# Refining a nanobody against UniProt O13800

The starting design was a 123-residue nanobody, modelled with its CDR2 and neighbouring framework along a target strand and its CDR3 against an adjacent helix. The target was the protein with UniProt accession O13800, or possibly one domain of it.

Target sequence: MNQVTQFSGNSANLMLYWILKSYYSRFDRIMWIDTLGTFNPAALPLPCLEKTMLVRSFDAQGLKDAVDELESNLKSSEDQAYALCIDSFSNPIGLLMAQGNISFAHAFMMTLGRKCRILTRKFRLAVYLSTSLVYIKQLHLSKPALGNSWPFCLDHSYILEDQQHNKCLVHCNQSRKDLLGCSQLFLLLKGSFTHEYLTIDFYNGTPVSVSSKLHVSPSLYHSSTLNSPS

Starting nanobody: DVQLVESGGGLVQPGGSLRLSCAASGRTFSSYAVGWFRQAPGKEREFIGAISGSGGSTYYAVSEKGRFTISRDNSKNTLYLQMNSLRPEDTAVYYCAAGKFRSAWTASEYDYWGQGTLVTVSS

Computed backbone of the complex, before any changes:
């Protein structure tokens, strides 16, 4: 809650669905901004869908319009808890950059990112973003897209690295907690994650370390076995 | 200053499809968000979806599980609501509305309303 969290990689949208499946009862309203046209309502429980507004925005202006609409909703309902999911944030920004005016696209992106962060401080709002990875061949590694200034708009950044069948490594790329460089292994089962090594409370944005034993099933992790009082 | 006329309502069987139209006239239509609402007997007016004044975003209440699609034809100043996999609980009067760029979910934010078109879904 009250934070901006980024997930980067091919499985990043599945993490957004997992977060909503885990925490939708803690939110009064949900806005899902779909910039790719790939939103899958079958991935969420009906009670979650009933409080979700889908926004389809295929360019940078559409993304800005959607955030402005959220701000209006927040101002009229200040006591309500909101979640904003953006899948993907990087796609419309990348399209804007491809039009040739990179300085304008960077300014647009930074203005929008700062607005999201300000809204999380002013209102009961959690923001979850998906972004792509960029491969850096000199270093033989991938890092989140959107350049070196973008992280200043984030409270947390996680990199999802697909491993083997049904596994995904979640690396903490940036956190306001002392978990930078910490990695977690998830089981990716039927389009859902199961925690193997660490427990992260993505609702409060507070990673919580747990002993490295695999003992939590998806149903137990999803229901009540991992409590974090608000 | 903006006039809205809905059309395309009628009787349809469960599982069927229907396309509603909202013809808009007026000088400043392109500066308004335009949305669809419905009101079943004995219920409050319910938000279905909207399109922003810029046309850059479309908004949907996801409770319909993606059965409804909003589109706009700028050359005709017409908003469409495509409804698929209709159910008896979709029976309602469907309204088109226009308002300034504001909260799309809140009916009181819309300044202009059409007369409504009745959709009946029954076996």
């Amino acid at each position: 809650m009250n934070q901006v969290t980024q997930f980067s990689g091919n499985s990043a949208n599945l993490m957004l669905y997992w977060i909503l499946k885990s925490y939708y009862s803690r939110f009064d309203r949900i806005m899902w901004i779909d910039t790719l046209g790939t939103f899958n309502p079958a991935a969420l429980p009906l009670p979650c869908l009933e409080k979700t507004m889908l926004v389809r925005s295929f360019d940078a202006q559409g993304l800005k319009d959607a955030v402005d609409e959220l701000e209006s909703n927040l101002k009229s309902s200040e006591d309500q808890a909101y979640a904003l999911c953006i899948d993907s944030f990087s796609n419309p920004i990348g399209l804007l950059m491809a039009q040739g005016n990179i300085s304008f696209a960077h300014a647009f992106m930074m203005t929008l990112g700062r607005k999201c962060r300000i809204l999380t401080r002013k209102f009961r709002l959690a923001v979850y973003l998906s972004t792509s990875l960029v491969y850096i061949k000199q270093l033989h590694l991938s890092k989140p897209a959107l350049g070196n200034s973008w992280p200043f708009c984030l409270d947390h950044s996680y990199i999802l690295e697909d491993q083997q069948h049904n596994k995904c490594l979640v690396h903490c790329n940036q956190s306001r907690k002392d978990l930078l460089g910490c990695s977690q292994l998830f089981l990716l089962l039927k389009g859902s994650f199961t925690h193997e090594y660490l427990t992260i409370d993505f609702y409060n944005g507070t990673p919580v370390s747990v002993s490295s034993k695999l003992h939590v099933s998806p149903s137990l992790y999803h229901s009540s076995t991992l409590n974090s009082p608000s | 200053d903006v006039q809205l006329v809905e059309s395309g309502g009628g009787l349809v069987q469960p599982g069927g499809s229907l396309r509603l139209s909202c013809a808009a006239s007026g000088r400043t239509f392109s500066s308004y968000a335009v949305g669809w609402f419905r009101q079943a007997p004995g219920k409050e007016r319910e938000f279905i979806g909207a399109i922003s004044g810029s046309g850059g975003s479309t908004y949907y209440a996801v409770s319909e599980k993606g059965r409804f699609t909003i589109s706009r034809d700028n050359s005709k100043n017409t908003l469409y609501l495509q409804m698929n996999s209709l159910r008896p609980e979709d029976t309602a009067v469907y309204y088109c509305a226009a308002g300034k760029f504001r909260s799309a979910w809140t009916a009181s934010e819309y300044d202009y309303w059409g007369q409504g078109t009745l959709v009946t879904v029954s076996s």

Every structure and outcome here reflects a computational prediction of the interface, not a laboratory measurement. Numbering runs sequentially along each chain, without an antibody scheme, and residues belong to the nanobody unless marked as the target's.

T58 and Y60 made backbone hydrogen bonds with target strand residues R56 and L54. F47, Y59 and W105 gathered around target M53, while V62 sat among target F39, L49, T52 and L54. Along the helix, S54, A104 and S103 hydrogen-bonded to target D65, E69 and N73, respectively. This design served as the first lead.

## CDR3 and the target helix

The first candidate combined G99K and S103T in CDR3. Its predicted interaction kept the strength of the current lead. Position 99 made no lasting contact either way, while T103 bonded to target E69 instead of N73. Framework contacts with target L49 appeared as two CDR2 hydrogen bonds disappeared, suggesting an even trade. Neither swap was kept.

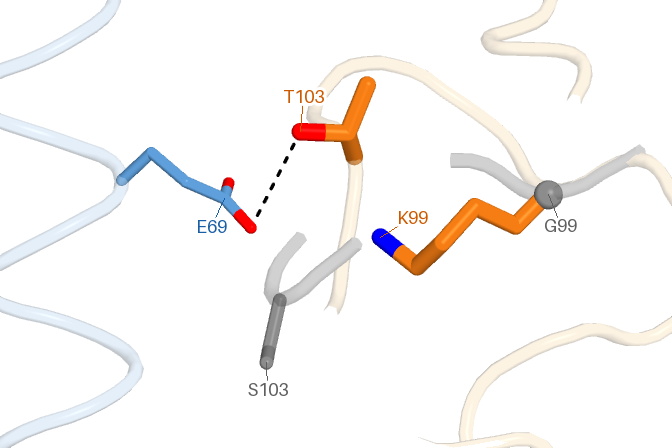
S103T and G99K near target E69, with the old binder laid onto the new pose, old side chains gray, new ones orange and target residues blue. Only one of the repeated predictions is pictured each time, with dashes for its possible hydrogen bonds; the text goes by what most predictions agree on, which may be fewer bonds.

For R102F with S103T, modelled binding came out level with the current lead. R102 had only grazed the helix, whereas the phenylalanine lay against target M53 and E69. T103 preserved the hydrogen bond to target N73. The extra packing brought no evident benefit, and the lead stood.

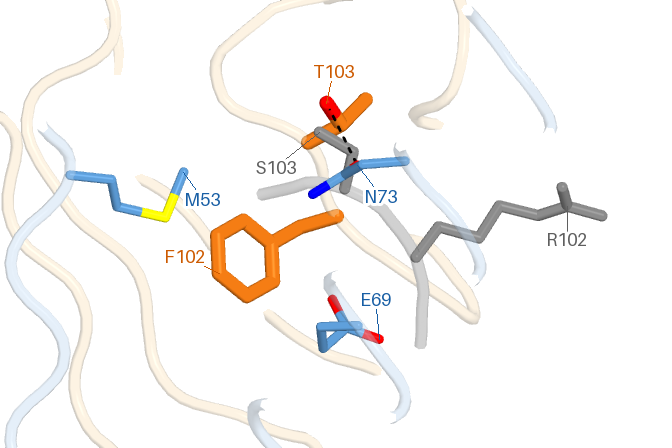
R102F and S103T beside target M53, E69 and N73, with the old binder overlaid on the new pose.

## The target strand and its flanks

Next came V62F, F101Y and W105V. The predicted outcome was a large loss of affinity. The nanobody could not be placed reliably, leaving no new contacts to inspect. Phenylalanine may have crowded the largely hydrophobic pocket that held V62, but this candidate alone could not separate the swaps. It was dropped.

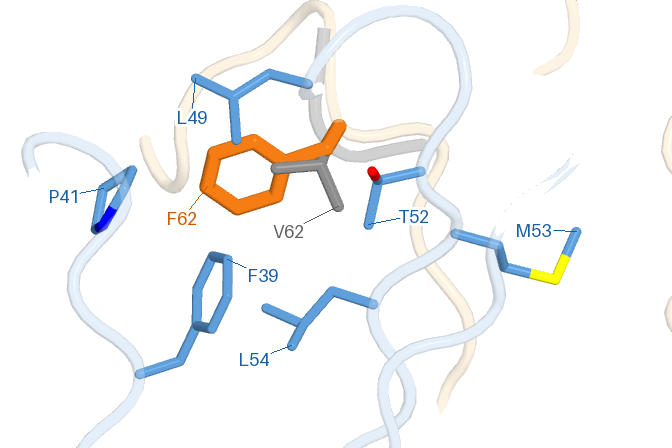
V62F among target F39, P41, L49, T52, M53 and L54.

Another candidate joined T58E and K100E to F101Y and W105V. Its predicted interaction gained strength over the current lead. E58 retained the backbone bond to target R56, added a salt bridge to it and packed against target F58. V105 kept the tryptophan's contact with target M53 and touched target E69 in place of R29. Neither E100 nor Y101 engaged the target steadily.

The new charge pair was a plausible contributor, though no swap was isolated. All four were carried forward. Since F101Y and W105V were tolerated here, V62F became the likelier cause of the preceding loss.

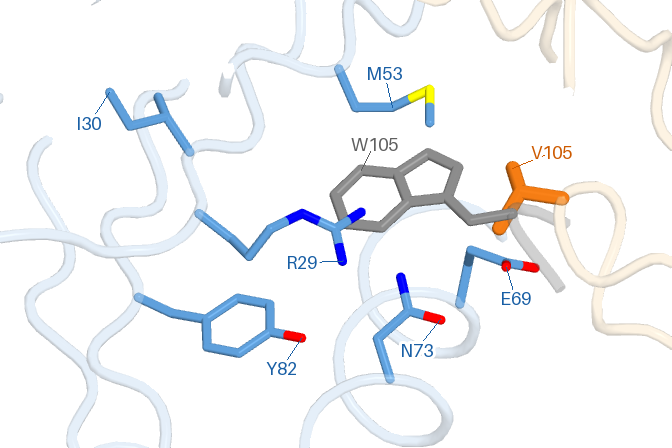
W105V with target R29, M53, E69, N73 and Y82.

With Y59F in CDR2, computed binding matched the current lead. Without its hydroxyl, the ring still lay on target V55 and E69 and also reached target M53 and A66. However, the E58 salt bridge and F47's contact with target M53 vanished, perhaps offsetting that packing. Tyrosine stayed.

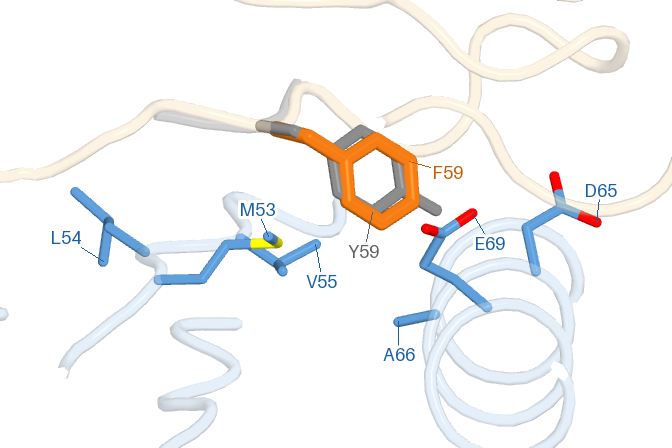
Y59F beside target M53, V55, A66 and E69.

## Around the acidic face of the helix

For the CDR3 swaps G99K, S103T and T106L, the prediction was essentially unchanged affinity. K99 and L106 found no steady partner, and T103 only brushed target E69, to which serine had hydrogen-bonded. R102 formed a salt bridge with that glutamate, possibly compensating for several lost hydrogen bonds. None of these swaps was retained.

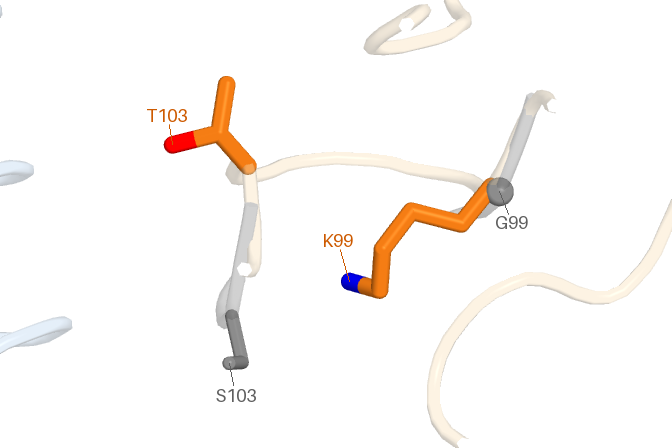
S103T and G99K, with the old binder overlaid on the new pose and no target residue near enough to draw.

Pairing Y59F with T106Y gave an interaction predicted to hold the current lead's strength. F59 again added contact with target A66. Y106 rested on target N73 and S76, where threonine had scarcely reached the former. A wider footprint apparently added little, and the lead was unchanged.

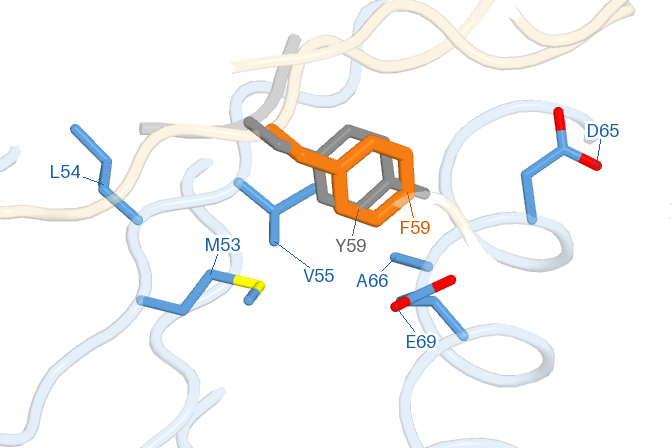
Y59F with target M53, V55, D65, A66 and E69.

The next candidate carried S54R, K65W and V105M. Its modelled binding showed a gain over the current lead. In CDR2, R54 turned a hydrogen bond with target D65 into a salt bridge. In the framework, W65 packed against target P41, whereas lysine had merely skimmed target L46. M105 kept valine's packing and added a backbone hydrogen bond to target E69. Charge pairing and nonpolar burial could both have helped, and the three swaps entered the lead together.

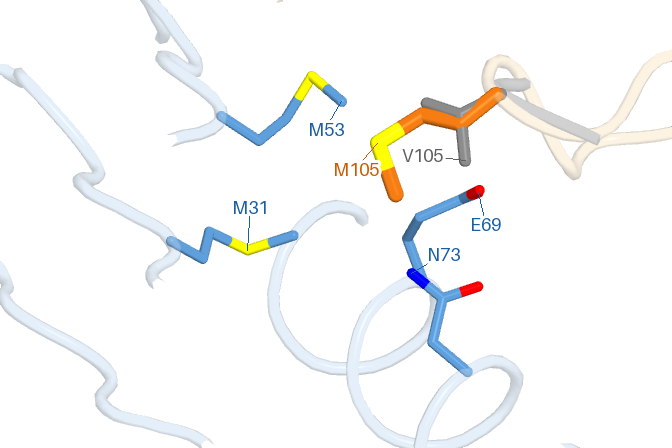
V105M among target M31, M53, E69 and N73.

Y59V was then tried alone. The predicted outcome was a large drop in affinity. Valine still touched target V55 but no longer reached target E69, which also lost its hydrogen bonds from S103 and A104. Given the tolerance for phenylalanine, an aromatic ring seemed necessary to span strand and helix, perhaps also steadying CDR3. The swap was rejected.

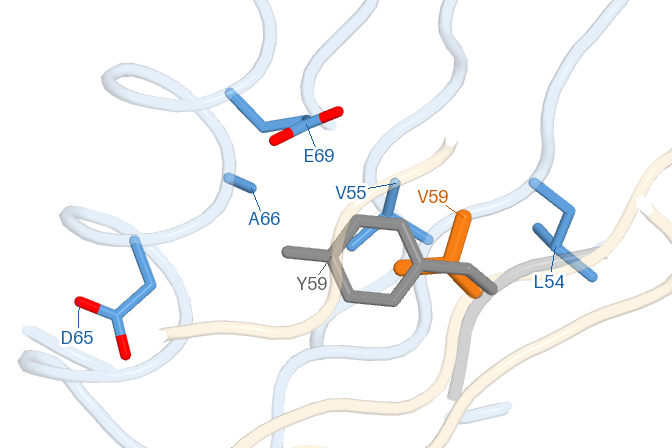
Y59V near target L54, V55, D65, A66 and E69.

With S103R in CDR3, the predicted interaction lost strength against the current lead. Serine had hydrogen-bonded to target E69, but arginine bonded to target S72 and formed no salt bridge. M105 also lost its backbone bond to target E69. Because threonine had been tolerated in combinations, this position probably suited a small side chain. Serine remained.

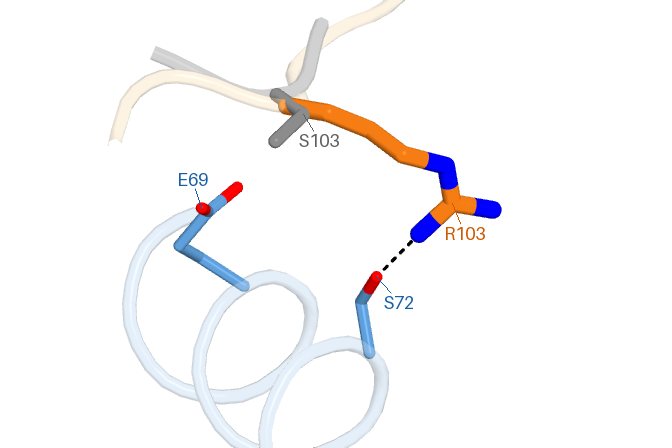
S103R beside target E69 and S72.

## The hydrophobic pocket and the strand edge

For V62L together with the reversion M105V, computed binding improved on the current lead. Leucine kept valine's contacts with target F39, L49, T52 and L54, including a backbone bond to T52, but left target M53. V105 touched only target M53, giving up methionine's contacts with target E69. These contacts did not explain the gain, although leucine may have filled the pocket more snugly without phenylalanine's rigid bulk. Both swaps were adopted.

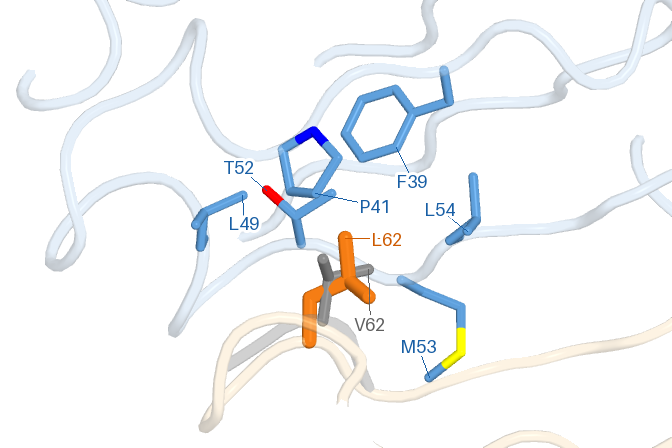
V62L among target F39, P41, L49, T52, M53 and L54.

Y59F returned on this new background. The prediction was a probable loss of affinity. The ring again added target M53 and A66 to its contacts, while E58 lost its salt bridge to target R56. That same trade had been neutral earlier, so it could not fully explain this result. Tyrosine was retained.

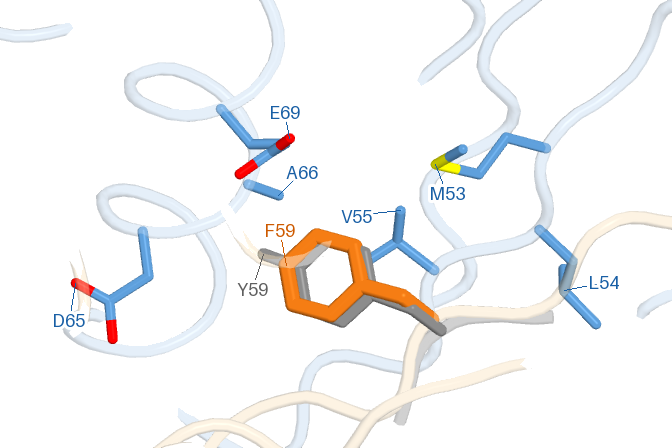
Y59F with target M53, L54, V55, A66 and E69.

The interaction made by the CDR2 candidate S57T was predicted to stay about as strong as the current lead's. Serine had sat loosely along the strand, whereas threonine packed against and hydrogen-bonded to the target's S57. Meanwhile, R54 lost its salt bridge to target D65, possibly cancelling the benefit. The swap was set aside.

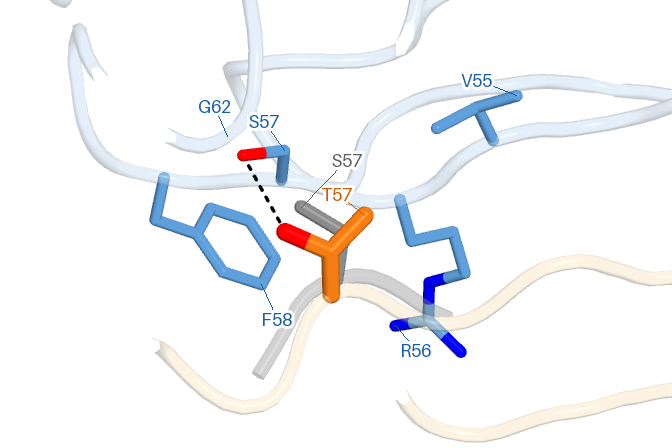
S57T beside target V55, R56, S57, F58 and G62.

When S57T was combined with R102T and V105M, modelled binding was on a par with the current lead. T57 again engaged target S57, and M105 regained its contacts with target E69. T102 just brushed that glutamate, where arginine had lacked a steady partner. The added contacts did not translate into a gain, and the lead stayed.

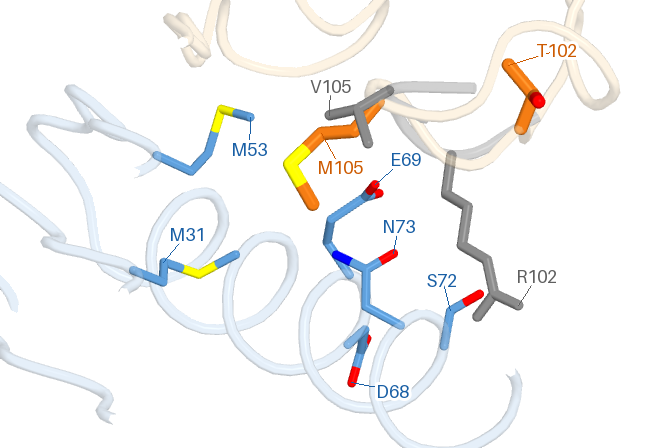
V105M and R102T near target M53, D68, E69, S72 and N73.

## The interface as a whole

The best design was the lead established by V62L and M105V. It differed from the start by S54R, T58E, V62L, K65W, K100E, F101Y and W105V. Its predicted binding was far better than the starting design's, with moderate confidence in the modelled interface.

Final nanobody: DVQLVESGGGLVQPGGSLRLSCAASGRTFSSYAVGWFRQAPGKEREFIGAISGRGGSEYYALSEWGRFTISRDNSKNTLYLQMNSLRPEDTAVYYCAAGEYRSAVTASEYDYWGQGTLVTVSS

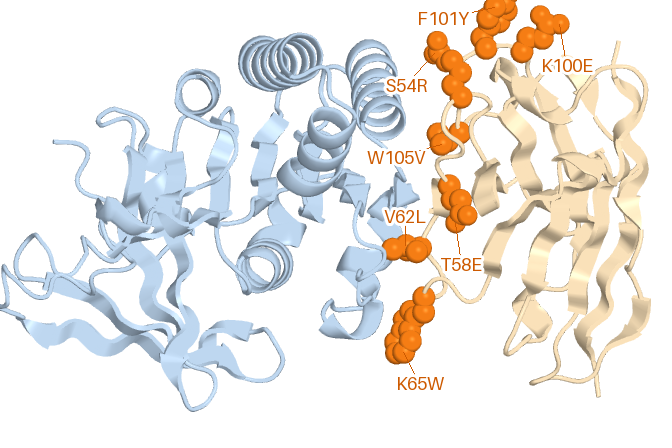
The final complex, with the target pale blue, the nanobody pale orange and side chains that differ from the start shown as orange spheres.

The predictions favored a nanobody whose backbone at positions 58, 60 and 62 paired with the target strand. Around it they favored complementary charges, with E58 facing target R56 and R54 facing target D65. They also favored nonpolar cover: L62 in the pocket by target F39, W65 ending up on target L46 and L49, and F47 and V105 on target M53. These swaps arrived in groups, so their individual shares remained uncertain.

The clearest single preference was for an aromatic ring at position 59, preferably tyrosine, spanning target V55 and E69. The predictions argued against valine there, arginine at 103 and probably phenylalanine at 62, and showed little reward for extra packing from positions 102 and 106.